An antibody approaching this site had to cover exposed aromatic and aliphatic side chains while also replacing the water around nearby charges and main-chain amides. The target was the lipoyl-binding domain of the glycine cleavage system H protein from Leptospira borgpetersenii serovar Hardjo-bovis. All structures and binding effects described here were computed, and none was measured.

Target sequence: TALIGISDFAQSALGDIVFVDLPKSGKTVKQFETFGTIESVKAAEDLYAPVGGEVIESNSALSKNPGDVNSKPFDSWMIKVK

Starting antibody Fv: VH: QVQLVQSGAEVKKPGSSVKVSCKSSGGNYQLYVISWVRQAPGQGLDWMGGILPMPQKTAYAQKFQGRVTISADIFSNTAYMELNSLTSEDTAVYFCARFDIFIIGTNDLVWGQGTTVTVSS VL: QSALTQPPAVSGTPGQRVTISCSGSDSNTGSYGVNWYQQFPGTAPKLLIYSDNYRPSVVPDRFSGSKSGTSASLAISGLQSEDEAEYYCAAGQSLISLGVFGGGTQLTVL

Backbone model:
Amino acid sequence: TALIGISDFAQSALGDIVFVDLPKSGKTVKQFETFGTIESVKAAEDLYAPVGGEVIESNSALSKNPGDVNSKPFDSWMIKVK
Amino acid sequence: QVQLVQSGAEVKKPGSSVKVSCKSSGGNYQLYVISWVRQAPGQGLDWMGGILPMPQKTAYAQKFQGRVTISADIFSNTAYMELNSLTSEDTAVYFCARFDIFIIGTNDLVWGQGTTVTVSS
Amino acid sequence: QSALTQPPAVSGTPGQRVTISCSGSDSNTGSYGVNWYQQFPGTAPKLLIYSDNYRPSVVPDRFSGSKSGTSASLAISGLQSEDEAEYYCAAGQSLISLGVFGGGTQLTVL
């Protein structure tokens, strides 16, 4: 199982996060394939998977509180992949 | 434990081009950005451009637009910066820097050792 | 002429607290987190502070950052001779760009 998200340095470079779109459980992603999108007040960016696998869980808390990516960067995993 | 190793020093004539490499080694593979910064003797830092190798997305500083080409080979973990139409004002140390994006919690920015490019007539 | 203004030089004595300013505008330091870099002669820069006031774990806690409005500040407490270096602020970064660097400040430890 791997937890995928973005780095602390990357969230700081993006600025205030206002929206995160994550895949549903059961979707298969390939290495280097997009798995979702992230939007800040300045830009929208694609999220890329560093490893391939089946998404077993998406962090729905980030859909409700996308600013957690900025305030809790070490805890704000986005997807779990097996 | 990621290390960036850059290609060696270069001496170039005006009007020619230079291509500097930056190879990532150590650590686990991650998706990352490679950024290029130069510093002329006695001068400050000057961001040139960067690349996110997947999906090969680049950005360039306006000052260098049209003269610089940044590329990457994700299979060899090597990024390249090519600067064309060199003048003596391009004499500088050229640095690459890396940070990982799609991994939780890292705040590391890793720098290469620098590559001295001397443009002399 | 950098969009980010730093004093060219600052000095202090061992044990003192010194600050280095970085003046920007609403469009850079007012809208982006400010990073600070330390550079010794002949070496690559090193990240000291990011997002205004966060410090990588490897950086001693006597280095701190702050921002008020569009003006950012790097503070170095307990000044040591080893702190003699050039210091740069930067703002306006994106995922690919490191943004614009200030002109740099030479810190001399007397």
């Amino acid at each position: 199982t791997a937890l995928i998200g973005i780095s602390d340095f990357a969230q700081s470079a993006l600025g205030d996060i206002v929206f995160v779109d994550l895949p549903k459980s059961g979707k298969t992603v390939k290495q280097f394939e997009t798995f979702g999108t992230i939007e800040s007040v300045k830009a929208a960016e694609d999220l890329y998977a560093p490893v391939g696998g089946e998404v077993i869980e998406s962090n729905s808390a980030l859909s409700k509180n996308p600013g957690d990516v900025n305030s809790k960067p070490f805890d704000s995993w986005m997807i779990k992949v097996k | 434990q990621v290390q960036l190793v850059q290609s060696g020093a270069e001496v170039k004539k005006p009007g020619s081009s230079v291509k500097v490499s930056c190879k990532s080694s150590g650590g686990n593979y991650q998706l990352y950005v490679i950024s290029w910064v130069r510093q002329a003797p006695g001068q400050g830092l000057d961001w040139m451009g960067g690349i996110l190798p997947m999906p090969q997305k680049t950005a360039y500083a306006q000052k260098f637009q049209g003269r610089v080409t940044i590329s990457a080979d994700i299979f060899s973990n090597t990024a390249y910066m090519e600067l064309n139409s060199l003048t003596s004002e391009d004499t500088a140390v050229y640095f690459c820097a890396r940070f990982d994006i799609f991994i939780i919690g890292t705040n590391d920015l890793v720098w290469g050792q620098g590559t001295t490019v001397t443009v002399s007539s | 002429q950098s969009a980010l203004t730093q004093p060219p030089a600052v000095s202090g004595t061992p044990g003192q607290r010194v600050t280095i300013s970085c003046s920007g505008s609403d469009s850079n330091t007012g809208s982006y987190g400010v990073n600070w870099y330390q550079q010794f002669p002949g070496t690559a820069p090193k990240l000291l502070i990011y997002s205004d006031n966060y410090r990588p774990s490897v950086v001693p806690d006597r280095f701190s950052g702050s921002k008020s409005g569009t003006s950012a500040s790097l503070a170095i407490s307990g000044l040591q001779s080893e702190d003699e270096a050039e210091y740069y602020c930067a703002a306006g970064q994106s995922l690919i760009s490191l943004g614009v660097f200030g002109g740099g400040t030479q810190l001399t430890v007397l």

Numbering runs sequentially along each chain. Antibody residues are marked heavy or light, and unmarked residues belong to the target. Each candidate was built from, and compared with, the best design so far, called the parent sequence.

The first candidate combined heavy Y29N, I101T and F102L with light L95Y. In CDR-H3, heavy I101 had touched A10 and bonded to the S7 backbone, while heavy F102 lay against I6, L47, Y48 and P50. Heavy Y29 had grazed Q31, and light L95 met A10, L14 and E45. The set was expected to hurt binding. Threonine lost A10, leucine fell short of P50, and heavy T106 lost its backbone bonds to D8 and F9. Smaller side chains may have seated the loop less well.

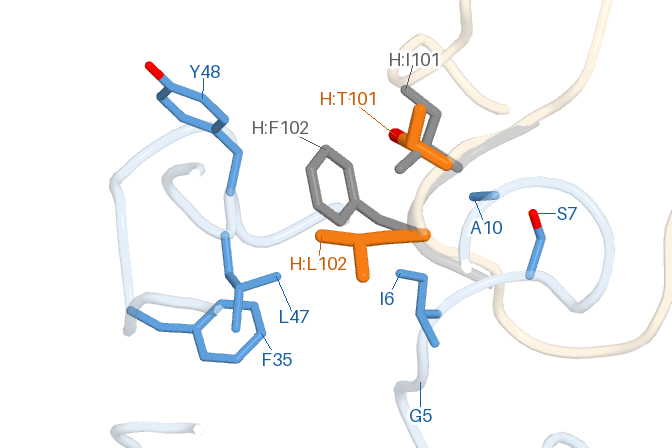
Heavy F102L and I101T are shown near S7, A10, L47 and Y48, with old side chains gray, new ones orange and target residues blue. Throughout, dashed lines are the polar contacts of just the one model drawn; some don't hold up in repeat predictions, and the text doesn't count them.

Heavy P55Y replaced a CDR-H2 proline that rested on Y48. The candidate was a far poorer predicted binder, with no reliable docked structure. Tyrosine may have been too bulky, or the loop may have needed proline's rigidity.

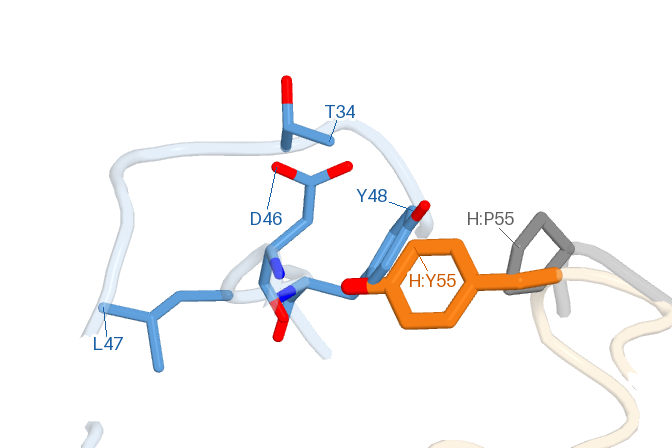
Heavy P55Y is overlaid on the earlier design's pose beside D46, L47 and Y48.

In CDR-H1, heavy L31D altered a leucine nestled among F32, Y48 and P50. This was predicted to diminish binding. Aspartate only brushed Y48 and P50, and the heavy T106 backbone bonds disappeared. A carboxylate is costly to strip of water, and these rings probably offered little in return.

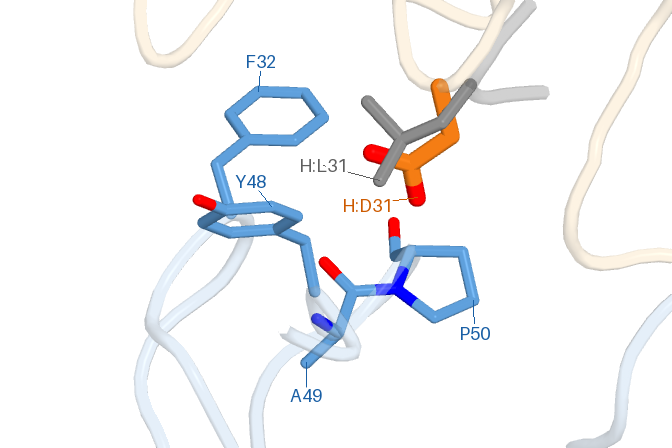
Heavy L31D is shown with F32, Y48 and P50.

Heavy Y29L, K57R and F102K were tested with light L95Y. The original residues had, respectively, grazed Q31, formed a salt bridge with E45, covered the patch around L47, and met A10, L14 and E45. The candidate underperformed badly in silico, and its placement was uncertain. Putting lysine's charge in a hydrophobic patch was a plausible cause, though it was not tested alone.

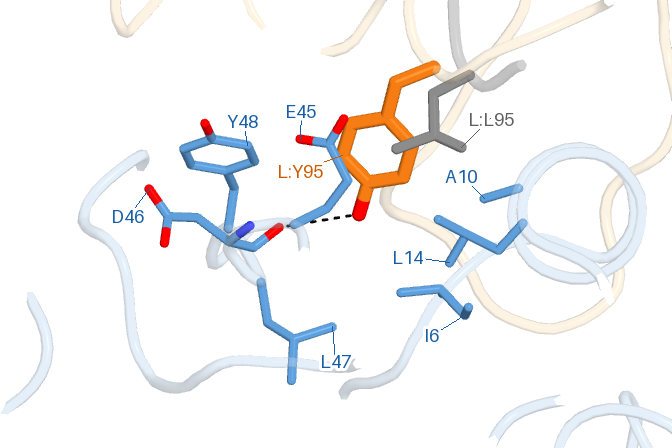
Light L95Y is shown near A10, L14 and E45.

Heavy P55E and I103L changed the proline on Y48 and a CDR-H3 residue whose backbone bonded to S7. Together they were expected to hurt binding severely. No dependable arrangement emerged. Glutamate might have been repelled by E45 and D46, but loss of proline, shared with heavy P55Y, was the simpler explanation.

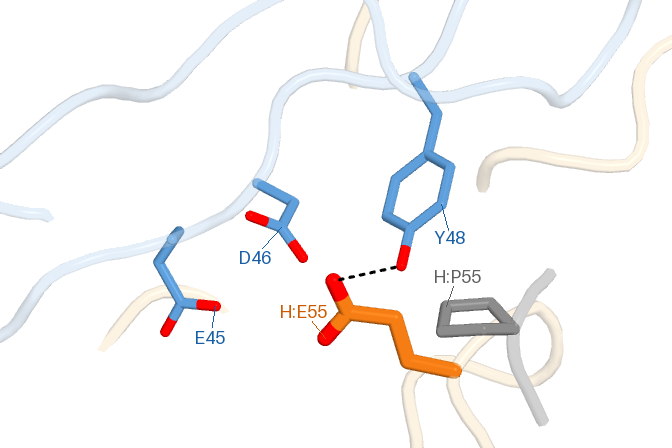
Heavy P55E is shown with E45, D46 and Y48.

Heavy F99N exchanged a CDR-H3 ring lying against F9 for a small amide. The result was a poorer predicted binder. Asparagine still touched F9, but heavy D100 and I103 lost hydrogen bonds to S7, and heavy I104 left L3. The cost seemed to lie in a shift of the loop.

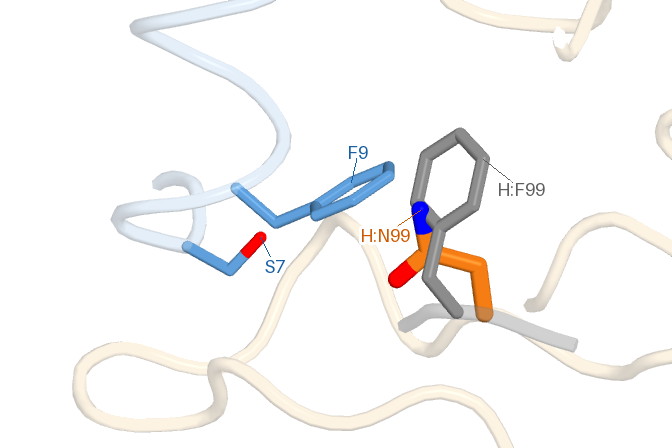
Heavy F99N is shown beside S7 and F9.

Light S51E lengthened and charged a CDR-L2 serine that had only skimmed S12. The change was predicted to diminish binding sharply, and the complex could not be modelled with confidence. So light a contact did not explain the loss, though glutamate may have lacked room or a compensating charge.

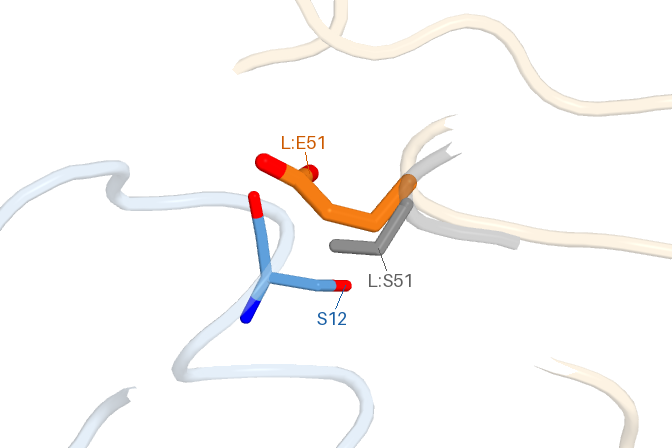
Light S51E is shown next to S12.

Heavy M54V shortened a CDR-H2 side chain that touched F32. This candidate outperformed the parent sequence in silico and replaced it. Valine reached both F32 and Y48, and light Y50 gained S12, although heavy I101 lost A10. A compact, branched side chain probably fitted the two rings better than flexible methionine.

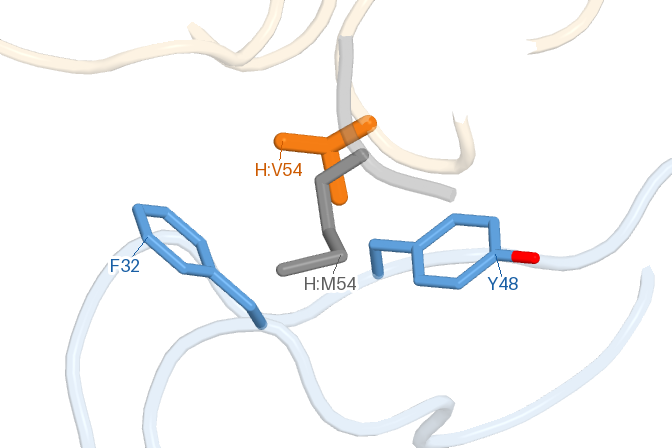
Heavy M54V is shown with F32 and Y48.

The next candidate carried heavy I104N and N107A with light N35D and S94G. Heavy I104 had covered L3, I4, G5, F74 and W77, heavy N107 had hydrogen-bonded to D8, and the light residues had grazed F9 and A13, respectively. The combination was expected to hurt binding. Heavy N104 made no lasting contact, alanine lost D8, and the heavy T106 backbone bonds broke. These losses apparently outweighed the packing of light D35 on F9 and a new backbone bond from light G94 to A13.

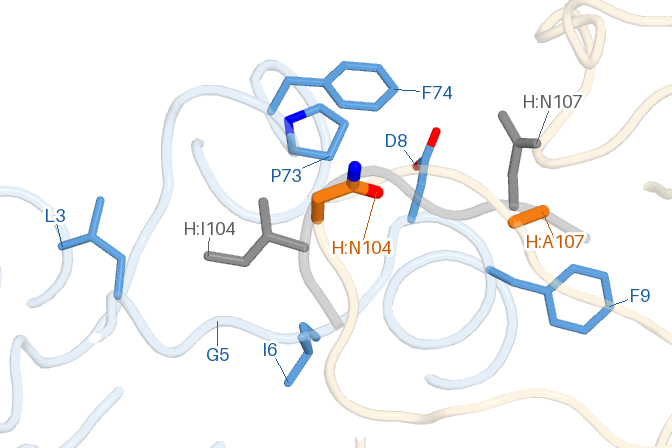
Heavy I104N and N107A are shown near L3, D8, F9 and F74.

Heavy F102Q and I104V altered two hydrophobic anchors, the first now spanning I6, F35, L47, Y48 and P50, the second stretching from L3 to W77. The pair underperformed in silico. Glutamine retained only L47, while valine held G5, F74 and W77 but lost L3 and I4. Reduced nonpolar coverage was the likely reason.

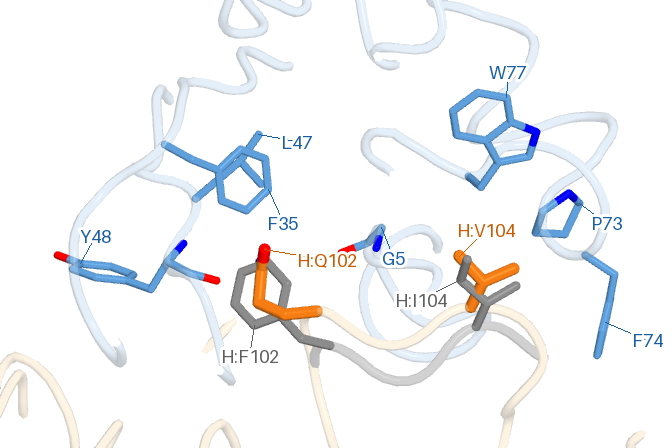
Heavy F102Q and I104V are shown with F35, L47, F74 and W77.

Heavy I101V, F102Y and I104P were combined with light Q93P. Besides the two anchors, this changed heavy I101, which touched I6 and bonded to S7, and light Q93, which met F9 and A13. The candidate was a poorer predicted binder. Tyrosine kept the ring's contacts, reached I4 and hydrogen-bonded to the Y48 backbone. However, heavy P104 lost L3 and F74, and light P93 left the target, so the prolines may have masked a gain.

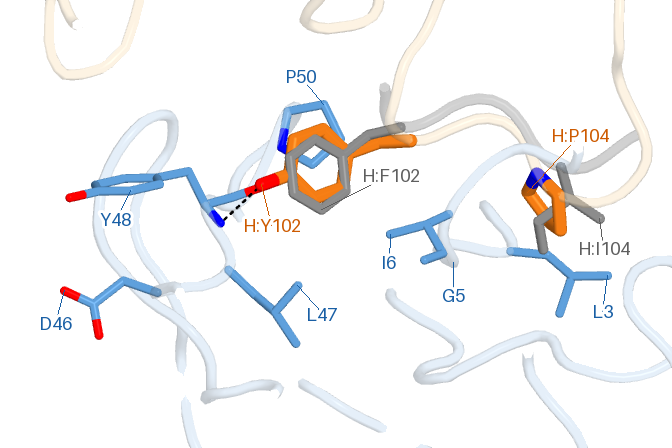
Heavy F102Y and I104P are shown near L3, G5, Y48 and P50.

Heavy F102I and T106N came with light N35H and S51F. Heavy F102 had filled the L47 patch, heavy T106 had bonded to the D8 and F9 backbone, and the light residues had skimmed F9 and S12, respectively. A large drop in binding was predicted. Isoleucine touched only I4 and P50, and heavy N106 lost the backbone bonds. New packing by light H35 on F9 and light F51 on Q11, S12 and N70 apparently could not compensate for a disturbed CDR-H3.

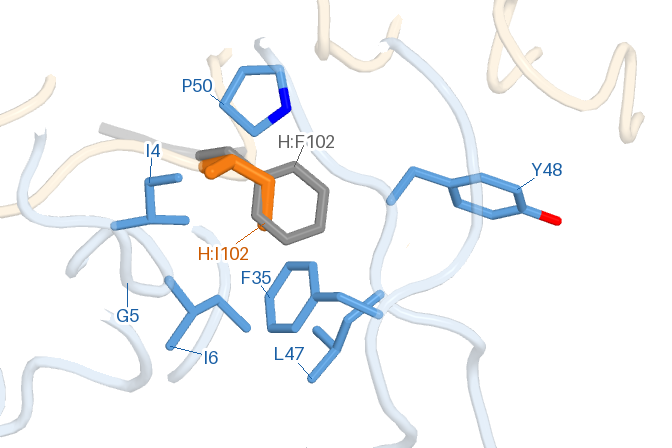
Heavy F102I is shown among I4, I6, L47, Y48 and P50.

Heavy Y29S, at a position by then without stable target contact, was paired with heavy F102Y in the L47 patch. The pair was predicted to boost binding and was carried forward. Serine stayed clear of the target, while tyrosine preserved the ring's packing and again bonded to the Y48 backbone. That bond was the likeliest benefit, although the changes were not separated and heavy I104 slipped from L3 and I4.

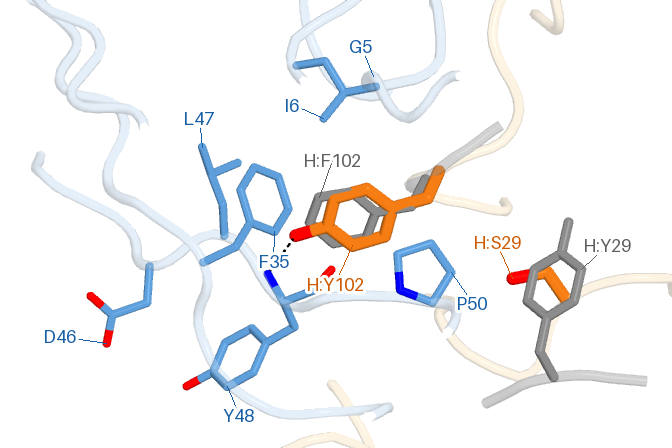
Heavy F102Y and Y29S are shown with target residues including F35, L47 and Y48.

Heavy F99N was then tested in this parent sequence, where the phenylalanine touched F9 and A10. Here it was expected to help, and it was retained. Asparagine stayed on F9, heavy I101 gained another hydrogen bond to S7, and heavy N107 packed against D8 again, though several other contacts with F9 lapsed. The reversal suggested that the intervening changes let the loop accommodate a smaller residue.

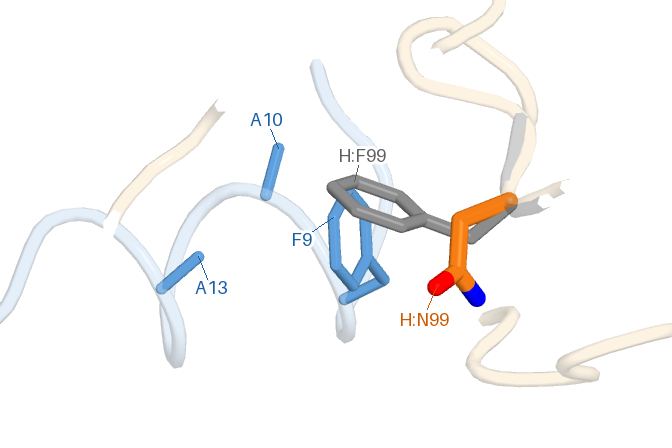
Heavy F99N is shown near F9, A10 and A13.

Heavy I101V and T106S were joined by light Y32N and G33N. The heavy residues had bonded to the backbone from S7 to F9. In CDR-L1, light Y32 had leaned on K42, and light G33 had no persistent contact. The candidate was a better predicted binder and became the parent sequence. The heavy-chain backbone pairing survived, light N32 hydrogen-bonded to K42, and light N33 bonded to both the side chain and backbone of S12. Small amides plausibly suited this polar edge, though no single change could be credited.

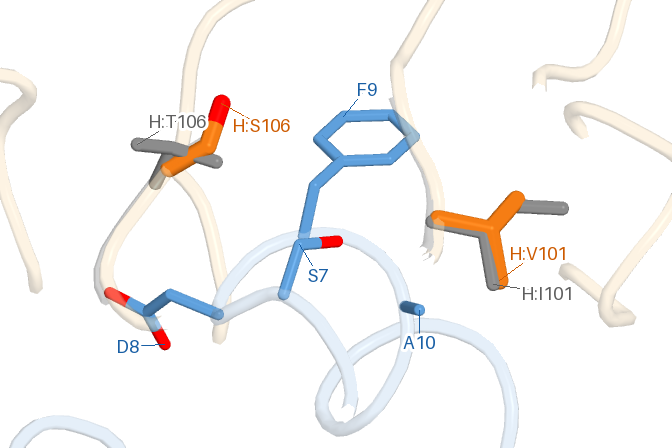
Heavy I101V and T106S are shown along S7, D8, F9 and A10.

Heavy D100E, I103V and I104P were tested with light Y54K. Heavy D100 had hydrogen-bonded to S7, heavy I103 had skirted G5 through D8, heavy I104 had covered L3, G5, F74 and W77, and light Y54 had stood apart. The set underperformed in silico. Glutamate kept the S7 bond and lysine formed a salt bridge with D8, but proline retained only G5. The exposed salt bridge probably could not repay the lost hydrophobic packing.

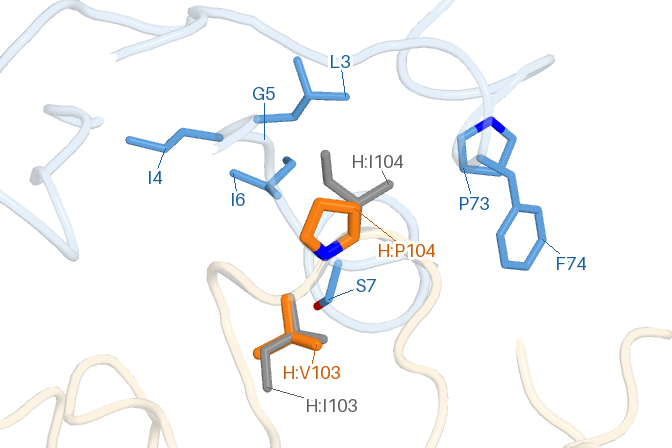
Heavy I104P and I103V are shown near L3, G5, S7 and F74.

The best design carried heavy Y29S, M54V, F99N, I101V, F102Y and T106S with light Y32N and G33N. It was a far better predicted binder than the starting antibody, and its interface was modelled with confidence.

Final sequence: VH: QVQLVQSGAEVKKPGSSVKVSCKSSGGNSQLYVISWVRQAPGQGLDWMGGILPVPQKTAYAQKFQGRVTISADIFSNTAYMELNSLTSEDTAVYFCARNDVYIIGSNDLVWGQGTTVTVSS VL: QSALTQPPAVSGTPGQRVTISCSGSDSNTGSNNVNWYQQFPGTAPKLLIYSDNYRPSVVPDRFSGSKSGTSASLAISGLQSEDEAEYYCAAGQSLISLGVFGGGTQLTVL

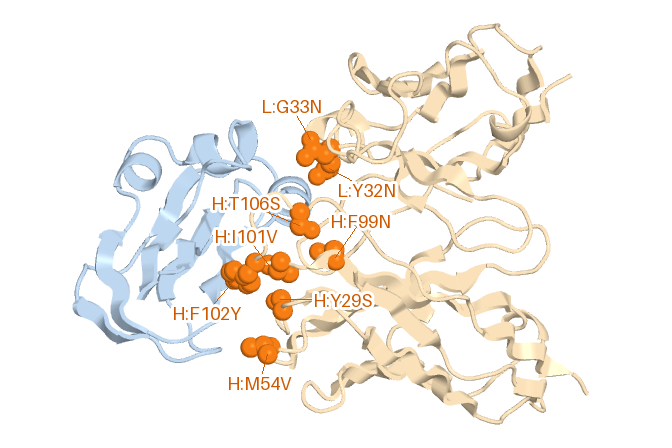
The final complex is shown with the target pale blue, the antibody pale orange and side chains that differ from the start as orange spheres.

Overall, the predictions favored a CDR-H3 that paired its backbone with S7, D8 and F9 and placed hydrophobic anchors on either side. Heavy position 102 was best served by an aromatic ring, with tyrosine also bonding to the Y48 backbone, and heavy 104 by isoleucine against F74 and W77. The surface around F32 and Y48 suited compact nonpolar residues: heavy L31, V54 and P55. At the edges, the best design kept heavy K57 opposite E45 and heavy N107 at D8, and offered light-chain asparagines to K42 and S12. The predictions argued against charge at heavy 31, glutamate at light 51, replacing heavy P55, and combinations that shrank either anchor or cost it its hydrophobic character. Asparagine at heavy 99 was favored only after other changes were in place.